# Substitutions in a minibinder against a DUF86 protein

Target, a DUF86 domain-containing protein from Enterobacterales: MSKTEVKVLVDNILSSARKCEIYMEGLEQIDFNCDVKTQDSVLMNLIVIGEQATKVMAYHPDFVEANKQIPWAQIRGLRNRVAHGYFDVDLGTIWNTVKDDLPSLITMLENPNYPQLDQEQPEPK

Starting design, a 91-residue minibinder: MSAKERLLEVGRRLVDEEDPERRKEIAAELKELIEEVKNDPNVDPRTREFARRLLYALAAYVLAAEDPPNEEDVEDYIEVMRKQIEEEAAQ

The predicted pose of the binder on its target:
């Protein structure tokens, strides 16, 4: 797996996390709890974040090892809750995830540790 | 054909399909149908809620199937959708 592939996954995580912040900008929690459209938009982006993180875990173990500060298993667990256990989704937890957890995830992923993967040194073919 | 029947028909085609390229085509068709149904105020609330639940599992499936695919998750989400379809069809 190339460094470019993990970079794409990371960029997708960043894009979706930033969208969640935008969608909830200016809302109070009570507004979010009553706004099904915003809830759906946030939840869809949490699925994207979780799936991209799951692919990083499955296909880029060196990146995970270099970035242990990122709570990979916790992010995967969130995706699974949304996708599998729709009825178990707690809107308060989703609200807190976007307000409390996504800003630090964004910060960590804006300058992550990339292991030595050299896509630009082609092997003889 | 009712909104519910249309969702069940396309959803069954998706979960019964084994070819990844055919699944991709059917998933796109199902996504368009879900968007139509969930936003249509003339569709009963139970059917609109069913469309919303399908959308979450479908979105997870589509993302898991993108290159590089997470094949365990692909089949898991197909099974999630199959159960949703079976439960709704039994109503």
């Amino acid at each position: 797996m190339s460094k470019t592939e993990v970079k794409v996954l990371v960029d997708n995580i960043l894009s979706s996390a930033r969208k969640c912040e935008i969608y909830m900008e200016g809302l109070e929690q009570i507004d979010f709890n009553c706004d099904v459209k915003t809830q759906d938009s946030v939840l869809m982006n949490l699925i994207v974040i979780g799936e991209q993180a799951t692919k990083v875990m499955a296909y880029h173990p060196d990146f995970v090892e270099a970035n242990k500060q990122i709570p990979w298993a916790q992010i995967r667990g969130l995706r699974n809750r949304v996708a599998h256990g729709y009825f178990d989704v707690d809107l308060g937890t989703i609200w807190n995830t976007v307000k409390d957890d996504l800003p630090s995830l964004i910060t960590m992923l804006e300058n992550p540790n990339y292991p030595q993967l050299d896509q630009e040194q082609p092997e003889p073919k | 054909m009712s909104a519910k029947e249309r969702l069940l028909e396309v959803g069954r085609r998706l979960v019964d399909e084994e070819d990844p390229e055919r699944r991709k085509e059917i998933a796109a068709e199902l996504k368009e149908l879900i968007e139509e149904v969930k936003n249509d105020p003339n569709v009963d609330p139970r059917t609109r809620e069913f469309a919303r639940r399908l959308l979450y599992a479908l979105a997870a499936y589509v993302l898991a199937a993108e290159d590089p695919p997470n094949e365990e998750d692909v089949e898991d989400y197909i099974e999630v959708m199959r159960k949703q379809i079976e439960e709704e069809a039994a109503q």

The site was a helical surface of the target. Binder helix 3 lay along hydrophobic L43, M44, I47 and V48, flanked by acidic D40 and E51. Helix 4 met target R79, A83 and H84, and the connecting loop reached target Y59. All structures and binding outcomes here were computed, not measured.

## 1. L63A

Binder L63, in helix 3, packed against target I47, V48 and E51. With alanine there, predicted affinity was about the same. A63 touched only E51, and binder Y56 and D76 lost contacts with target M44 and H84, respectively. The leucine's bulk seemed dispensable in this background.

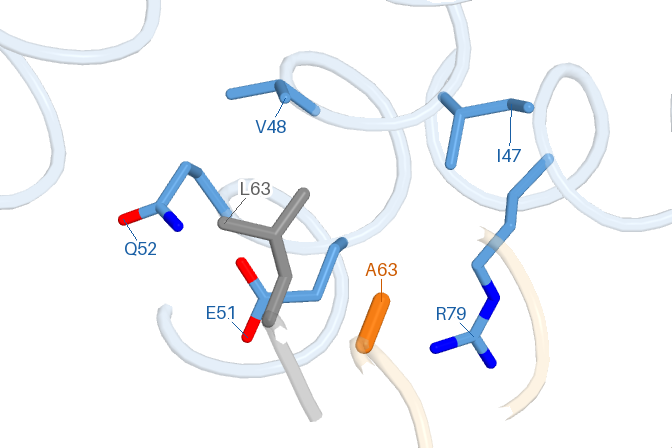
L63A near target I47, V48, E51, Q52 and R79, with the old side chain gray, the new one orange and target residues blue. Throughout, dashed lines are the polar contacts of just the one model drawn; the text follows the consensus of the predictions, so the two can differ.

## 2. D73T

Binder D73, in helix 4, formed a salt bridge with target R79. Threonine left predicted binding essentially unchanged. T73 packed against R79, perhaps making up for the lost charge pair.

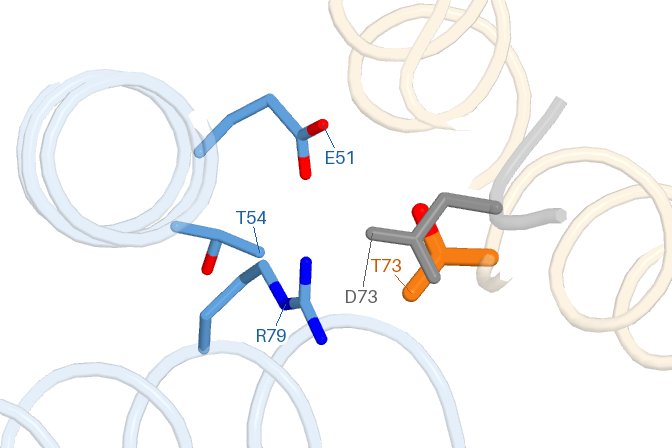
D73T near target E51, T54 and R79.

## 3. K38Q

Binder K38, in helix 2, only grazed target D40. The variant was predicted to bind about as well as the start. Q38 made no lasting contact, and binder R52 left target V36. Target D88 gained a salt bridge with binder R53 but came near like-charged binder E49, changes that may have offset each other.

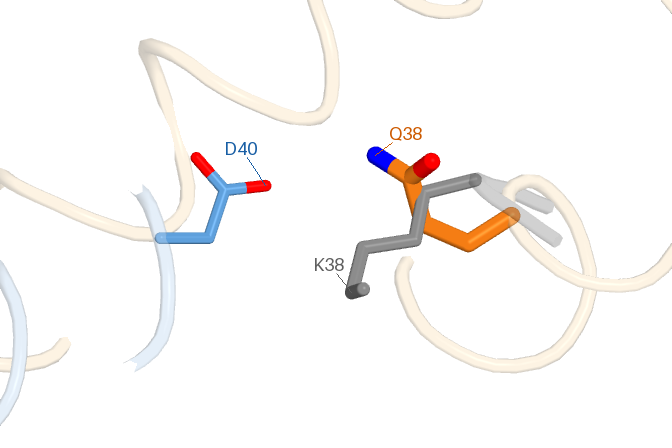
K38Q near target D40.

## 4. K38S and R52N

Binder K38 brushed target D40, while R52, in helix 3, formed a salt bridge with it and packed on target V36. Predicted binding was weaker, and no reliable complex emerged. Both positive charges near D40 were gone. Since K38Q had been tolerated, R52N was the likelier cause, though it was never tested alone.

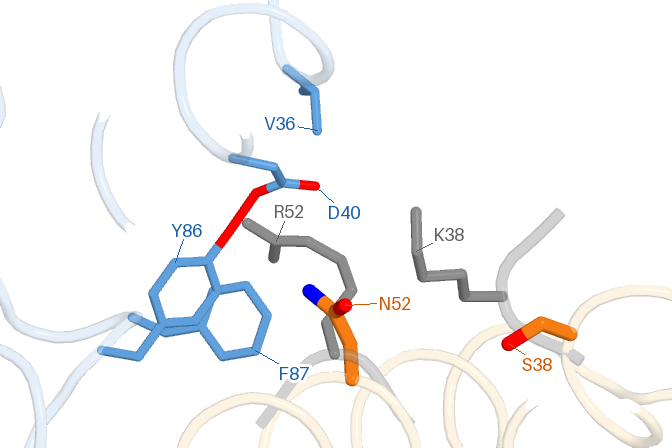
R52N and K38S near target V36, D40, Y86 and F87.

## 5. N70Q and V80T

Binder N70, in the loop, had no stable contact, and V80, in helix 4, packed against target H84. Predicted affinity was higher, and this variant became the running best. Q70 packed against target K55 and Y59 and hydrogen-bonded to Y59. T80 kept the H84 packing and added a hydrogen bond, while binder Y77 gained one to target E51. Glutamine's reach and threonine's hydroxyl could each have helped.

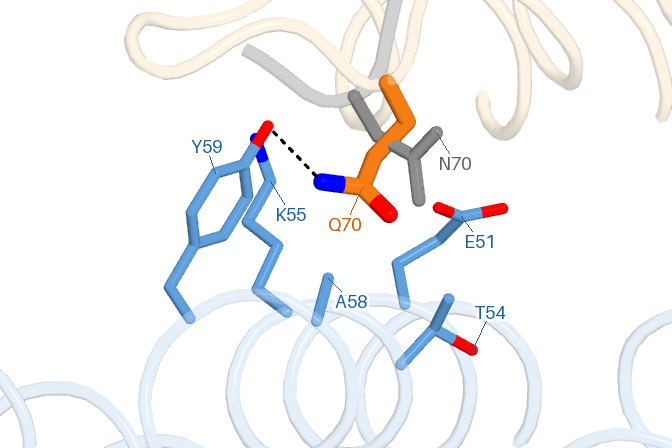
N70Q near target E51, T54, K55, A58 and Y59.

## 6. Y77K

Binder Y77, in helix 4, packed against target E51, R79, A83 and H84, hydrogen-bonding to E51 and R79. The lysine variant was expected to be a much weaker binder, and could not be placed with confidence. Losing the broad ring probably mattered, and a positive charge beside R79 may have added repulsion.

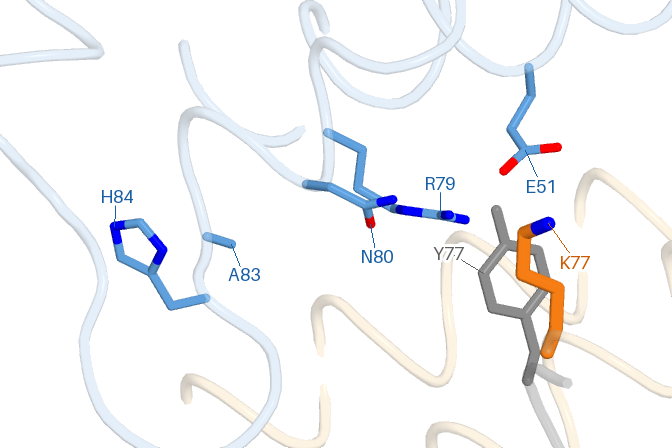
Y77K near target E51, R79, N80, A83 and H84.

## 7. D76Y and T80S

Binder D76 and T80, both in helix 4, hydrogen-bonded to target H84, and T80 also packed against it. Predicted affinity was far lower, with no dependable binding geometry. Tyrosine may have crowded the histidine, or serine may have offered it too little surface.

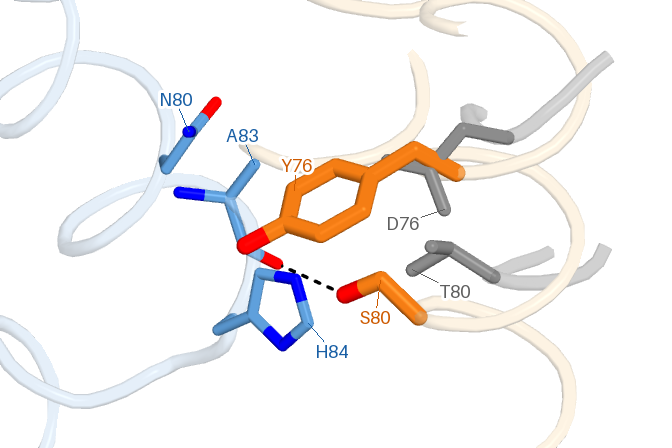
D76Y and T80S near target N80, A83 and H84.

## 8. E49R

Binder E49, in helix 3, had no persistent target contact. Reversing its charge made little difference to predicted binding, and the running best stood. R49 also stayed clear of the target, consistent with a peripheral position, although binder E66 gained a salt bridge with target K55.

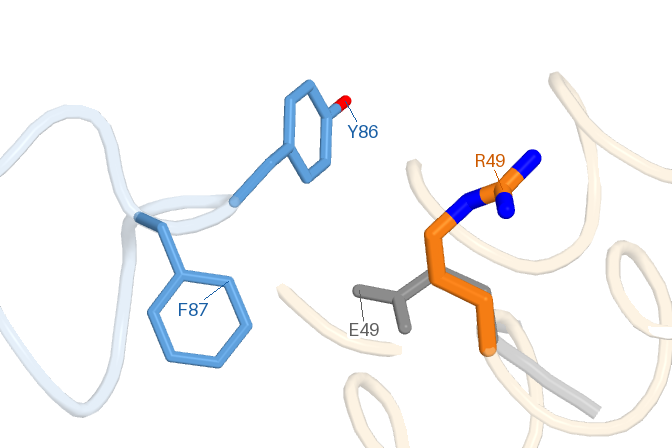
E49R near target Y86 and F87.

## 9. P69G

Binder P69, in the loop, made a backbone hydrogen bond to target Y59. The glycine variant was predicted to bind better and became the running best. G69 hardly touched Y59, but binder D67 now packed against it and hydrogen-bonded to it, while binder P68 and Q70 lost their respective packing and hydrogen bond there. Binder A60 gained packing on target R79, and binder L63 lost a backbone hydrogen bond to target K55. Glycine's flexibility probably let the loop settle differently.

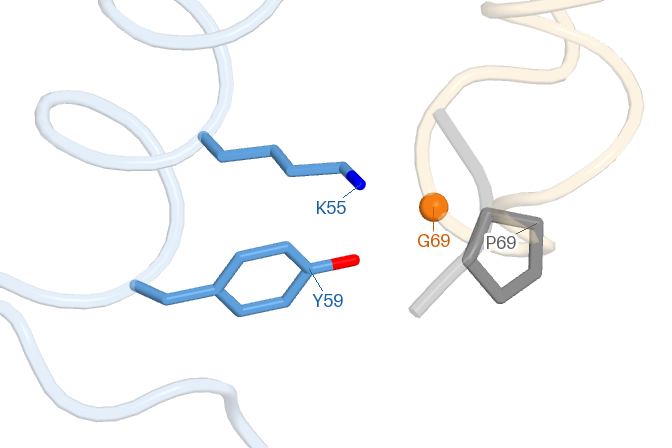
P69G near target K55 and Y59.

## 10. E49R and L55Q

Neither binder E49 nor L55, both in helix 3, held a steady contact in the running best, though L55 had originally packed on target M44. Predicted binding was stronger, and both substitutions were carried forward. Q55 packed against M44, R49 still made no regular contact, and binder Q70 lost packing on target T54. E49R alone had been neutral in an earlier background, which pointed to L55Q. Glutamine may suit a partly exposed edge, covering methionine while keeping its amide in water.

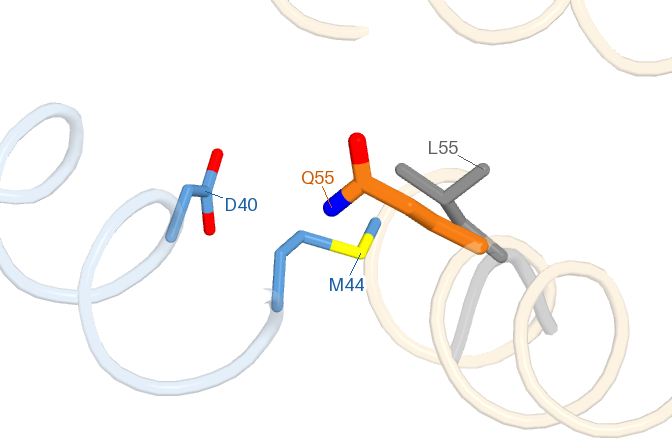
L55Q near target D40 and M44.

## 11. K38H and Y56T

Binder K38 now formed a salt bridge with target D40. Binder Y56, in helix 3, hydrogen-bonded to D40 and packed against target D40, L43, M44, I47 and V82. The variant was predicted to bind far worse. H38 lost contact, and T56 reached only M44 and V82. Threonine was probably too short to cover this hydrophobic patch, though the lost salt bridge may also have counted.

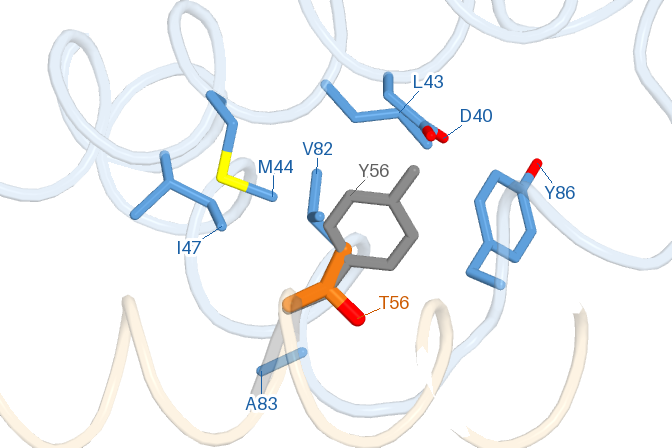
Y56T near target D40, L43, M44, I47, V82, A83 and Y86.

## 12. L63I and Y77I

Binder L63 packed against target V48 and E51. Binder Y77 lay against target R79, N80 and A83, hydrogen-bonding to R79 and N80. Predicted affinity was much lower, and the binder's placement became uncertain. Position 63 had earlier tolerated alanine, so suspicion fell on losing the tyrosine's ring and hydroxyl, although branched I63 might also have fitted poorly.

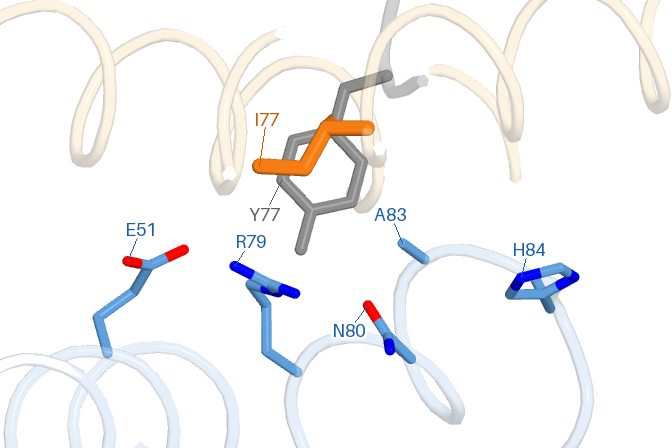
Y77I near target E51, R79, N80, A83 and H84.

## 13. A64G

Binder A64, in helix 3, made only glancing contact with target R79. Glycine gave far weaker predicted binding. G64 just brushed target E51, and these faint contacts did not explain the result. Glycine may have destabilized the helix.

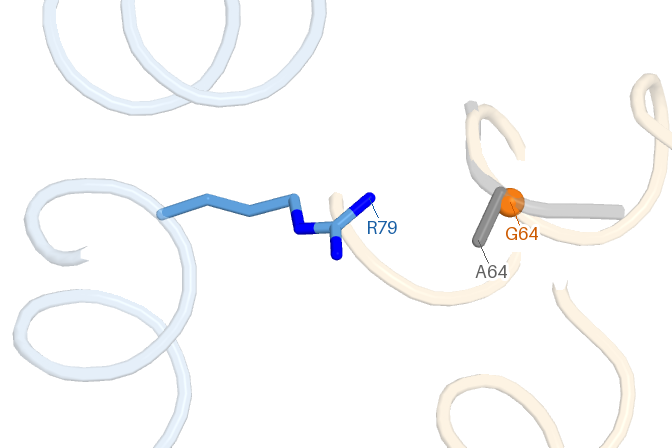
A64G near target R79.

## 14. K31Y and Q70N

Binder K31, in helix 2, had no regular target contact, while loop residue Q70 now hydrogen-bonded to target R79. This variant was expected to be a much weaker binder. Y31 stayed off the interface, N70 merely grazed target E51, and binder A60 lost its R79 packing. Asparagine was plausibly too short to reach R79, but an effect of Y31 on the fold could not be excluded.

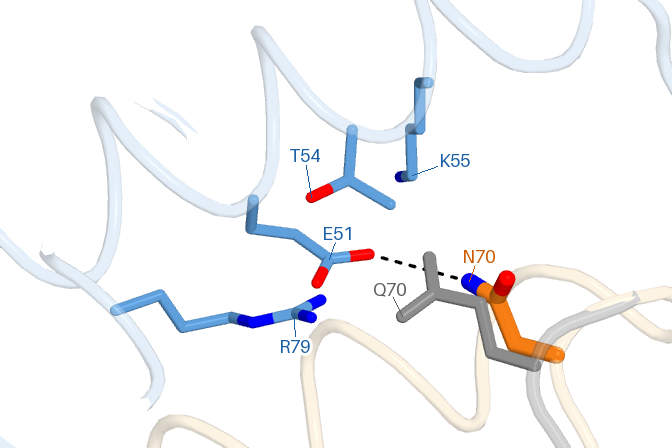
Q70N near target E51, T54, K55 and R79.

## 15. R52K and Y77D

Binder R52 paired with target D40 and packed on target V36, while binder Y77 lay against target R79, N80 and A83. Predicted binding was much weaker. K52 kept the salt bridge but packed on D40 instead of V36. D77 formed a salt bridge with R79 and a hydrogen bond with target H84. Binder A60 gained a backbone hydrogen bond to R79, but binder Q70 and D76 lost their hydrogen bonds, and Y56 its D40 packing. The new polar contacts apparently could not replace the ring, though R52K may have contributed.

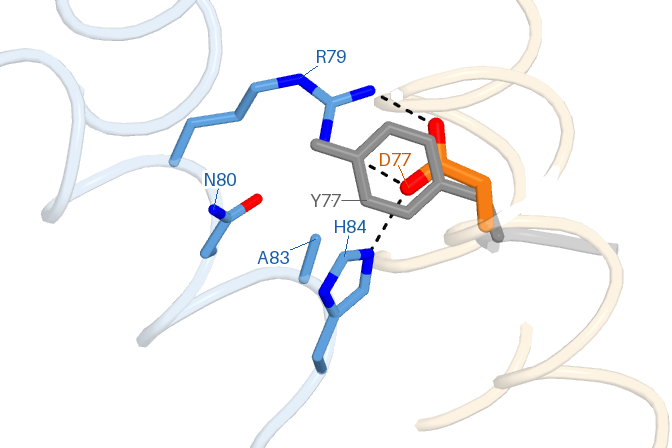
Y77D near target R79, N80, A83 and H84.

## 16. R53T and A59S

In helix 3, binder R53 had no sustained contact and A59 packed against target M44. The pair was predicted to bind much worse. S59 still packed on M44, and T53 barely reached target D88, so the contacts explained little. A hydroxyl may have been unwelcome against methionine, and both new residues favor helices less.

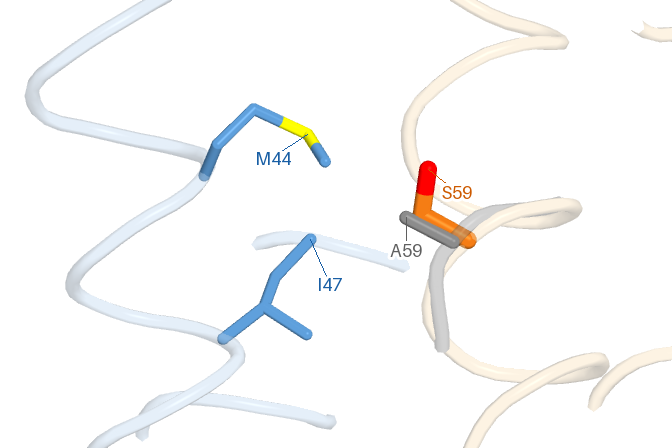
A59S near target M44 and I47.

## 17. D67R and G69N

In the binder loop, D67 packed against target Y59 and hydrogen-bonded to it, while G69 skimmed it. Predicted affinity was far lower. R67 packed on target K55 instead, N69 made no steady contact, and binder Q70 lost its hydrogen bond to target R79. Placing arginine beside lysine, or giving up glycine's flexibility, could have displaced the loop.

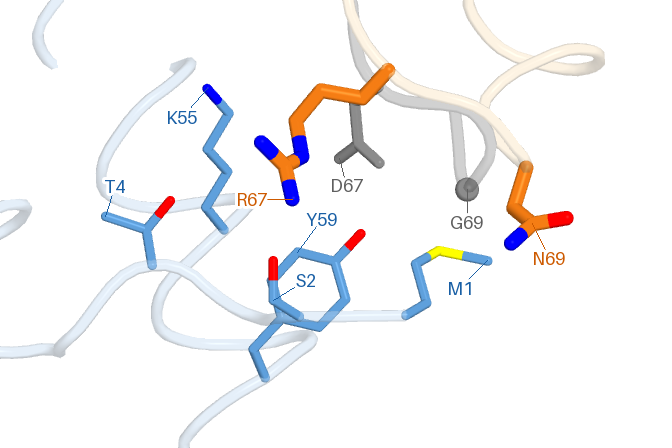
D67R and G69N near target M1, S2, T4, K55 and Y59.

## 18. A60S and Q84L

Binder A60, in helix 3, packed against target R79, and Q84, in helix 4, lightly touched target A83. Much weaker binding was predicted. S60 kept its packing and L84 made no lasting contact, leaving the cause unclear. Partly burying a serine hydroxyl was one possible cost.

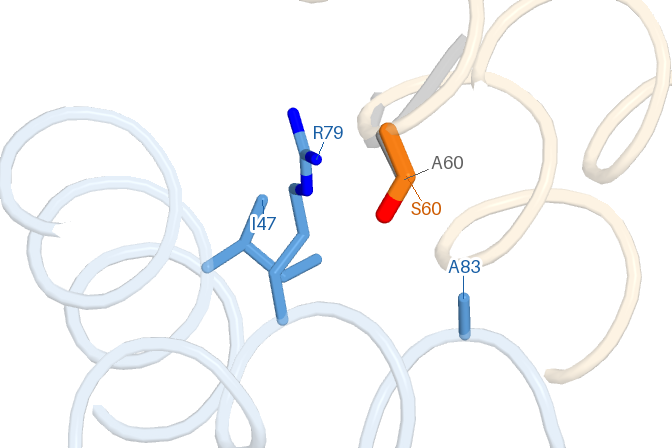
A60S near target I47, R79 and A83.

## The final design

The best design overall was variant 10, carrying E49R, L55Q, P69G, N70Q and V80T. It was expected to be a much stronger binder than the start, and its interface was modelled with confidence.

Final sequence: MSAKERLLEVGRRLVDEEDPERRKEIAAELKELIEEVKNDPNVDPRTRRFARRLQYALAAYVLAAEDPGQEEDVEDYIETMRKQIEEEAAQ

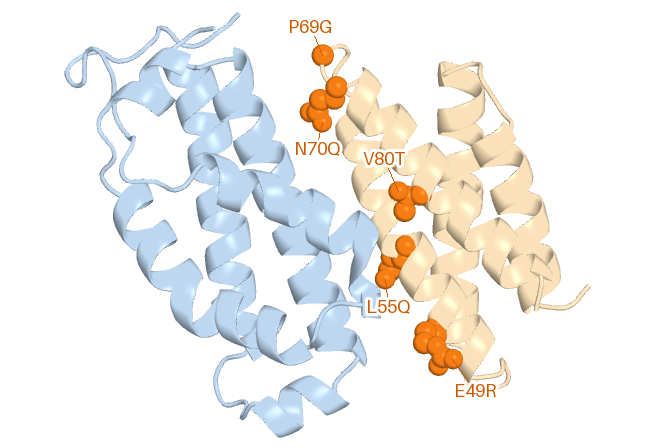
The final complex, with the target pale blue, the binder pale orange and side chains that differ from the start as orange spheres.

## What the predictions favored

The predictions favored tyrosines at binder positions 56 and 77, combining broad packing with hydrogen bonds. Y56 covered target L43, M44, I47 and V82 and bonded to D40, while Y77 lay against target R79, N80 and A83. Every variant replacing either had much lower predicted affinity, though only Y77K was tested alone.

Around these, the favored design offered positive R52 and K38 to target D40, Q55 to target M44, and polar D76 and T80 to target H84. Its loop combined flexible G69 with D67 against target Y59 and a long Q70 reaching target R79. Binder positions 38, 49, 63 and 73 tolerated the single substitutions tried.

The predictions argued against losing either tyrosine or placing glycine at helical position 64. Less certainly, because these came in pairs, they disfavored serine at binder positions 59 and 60, a bulky residue at 76, and removing the positive charges facing target D40.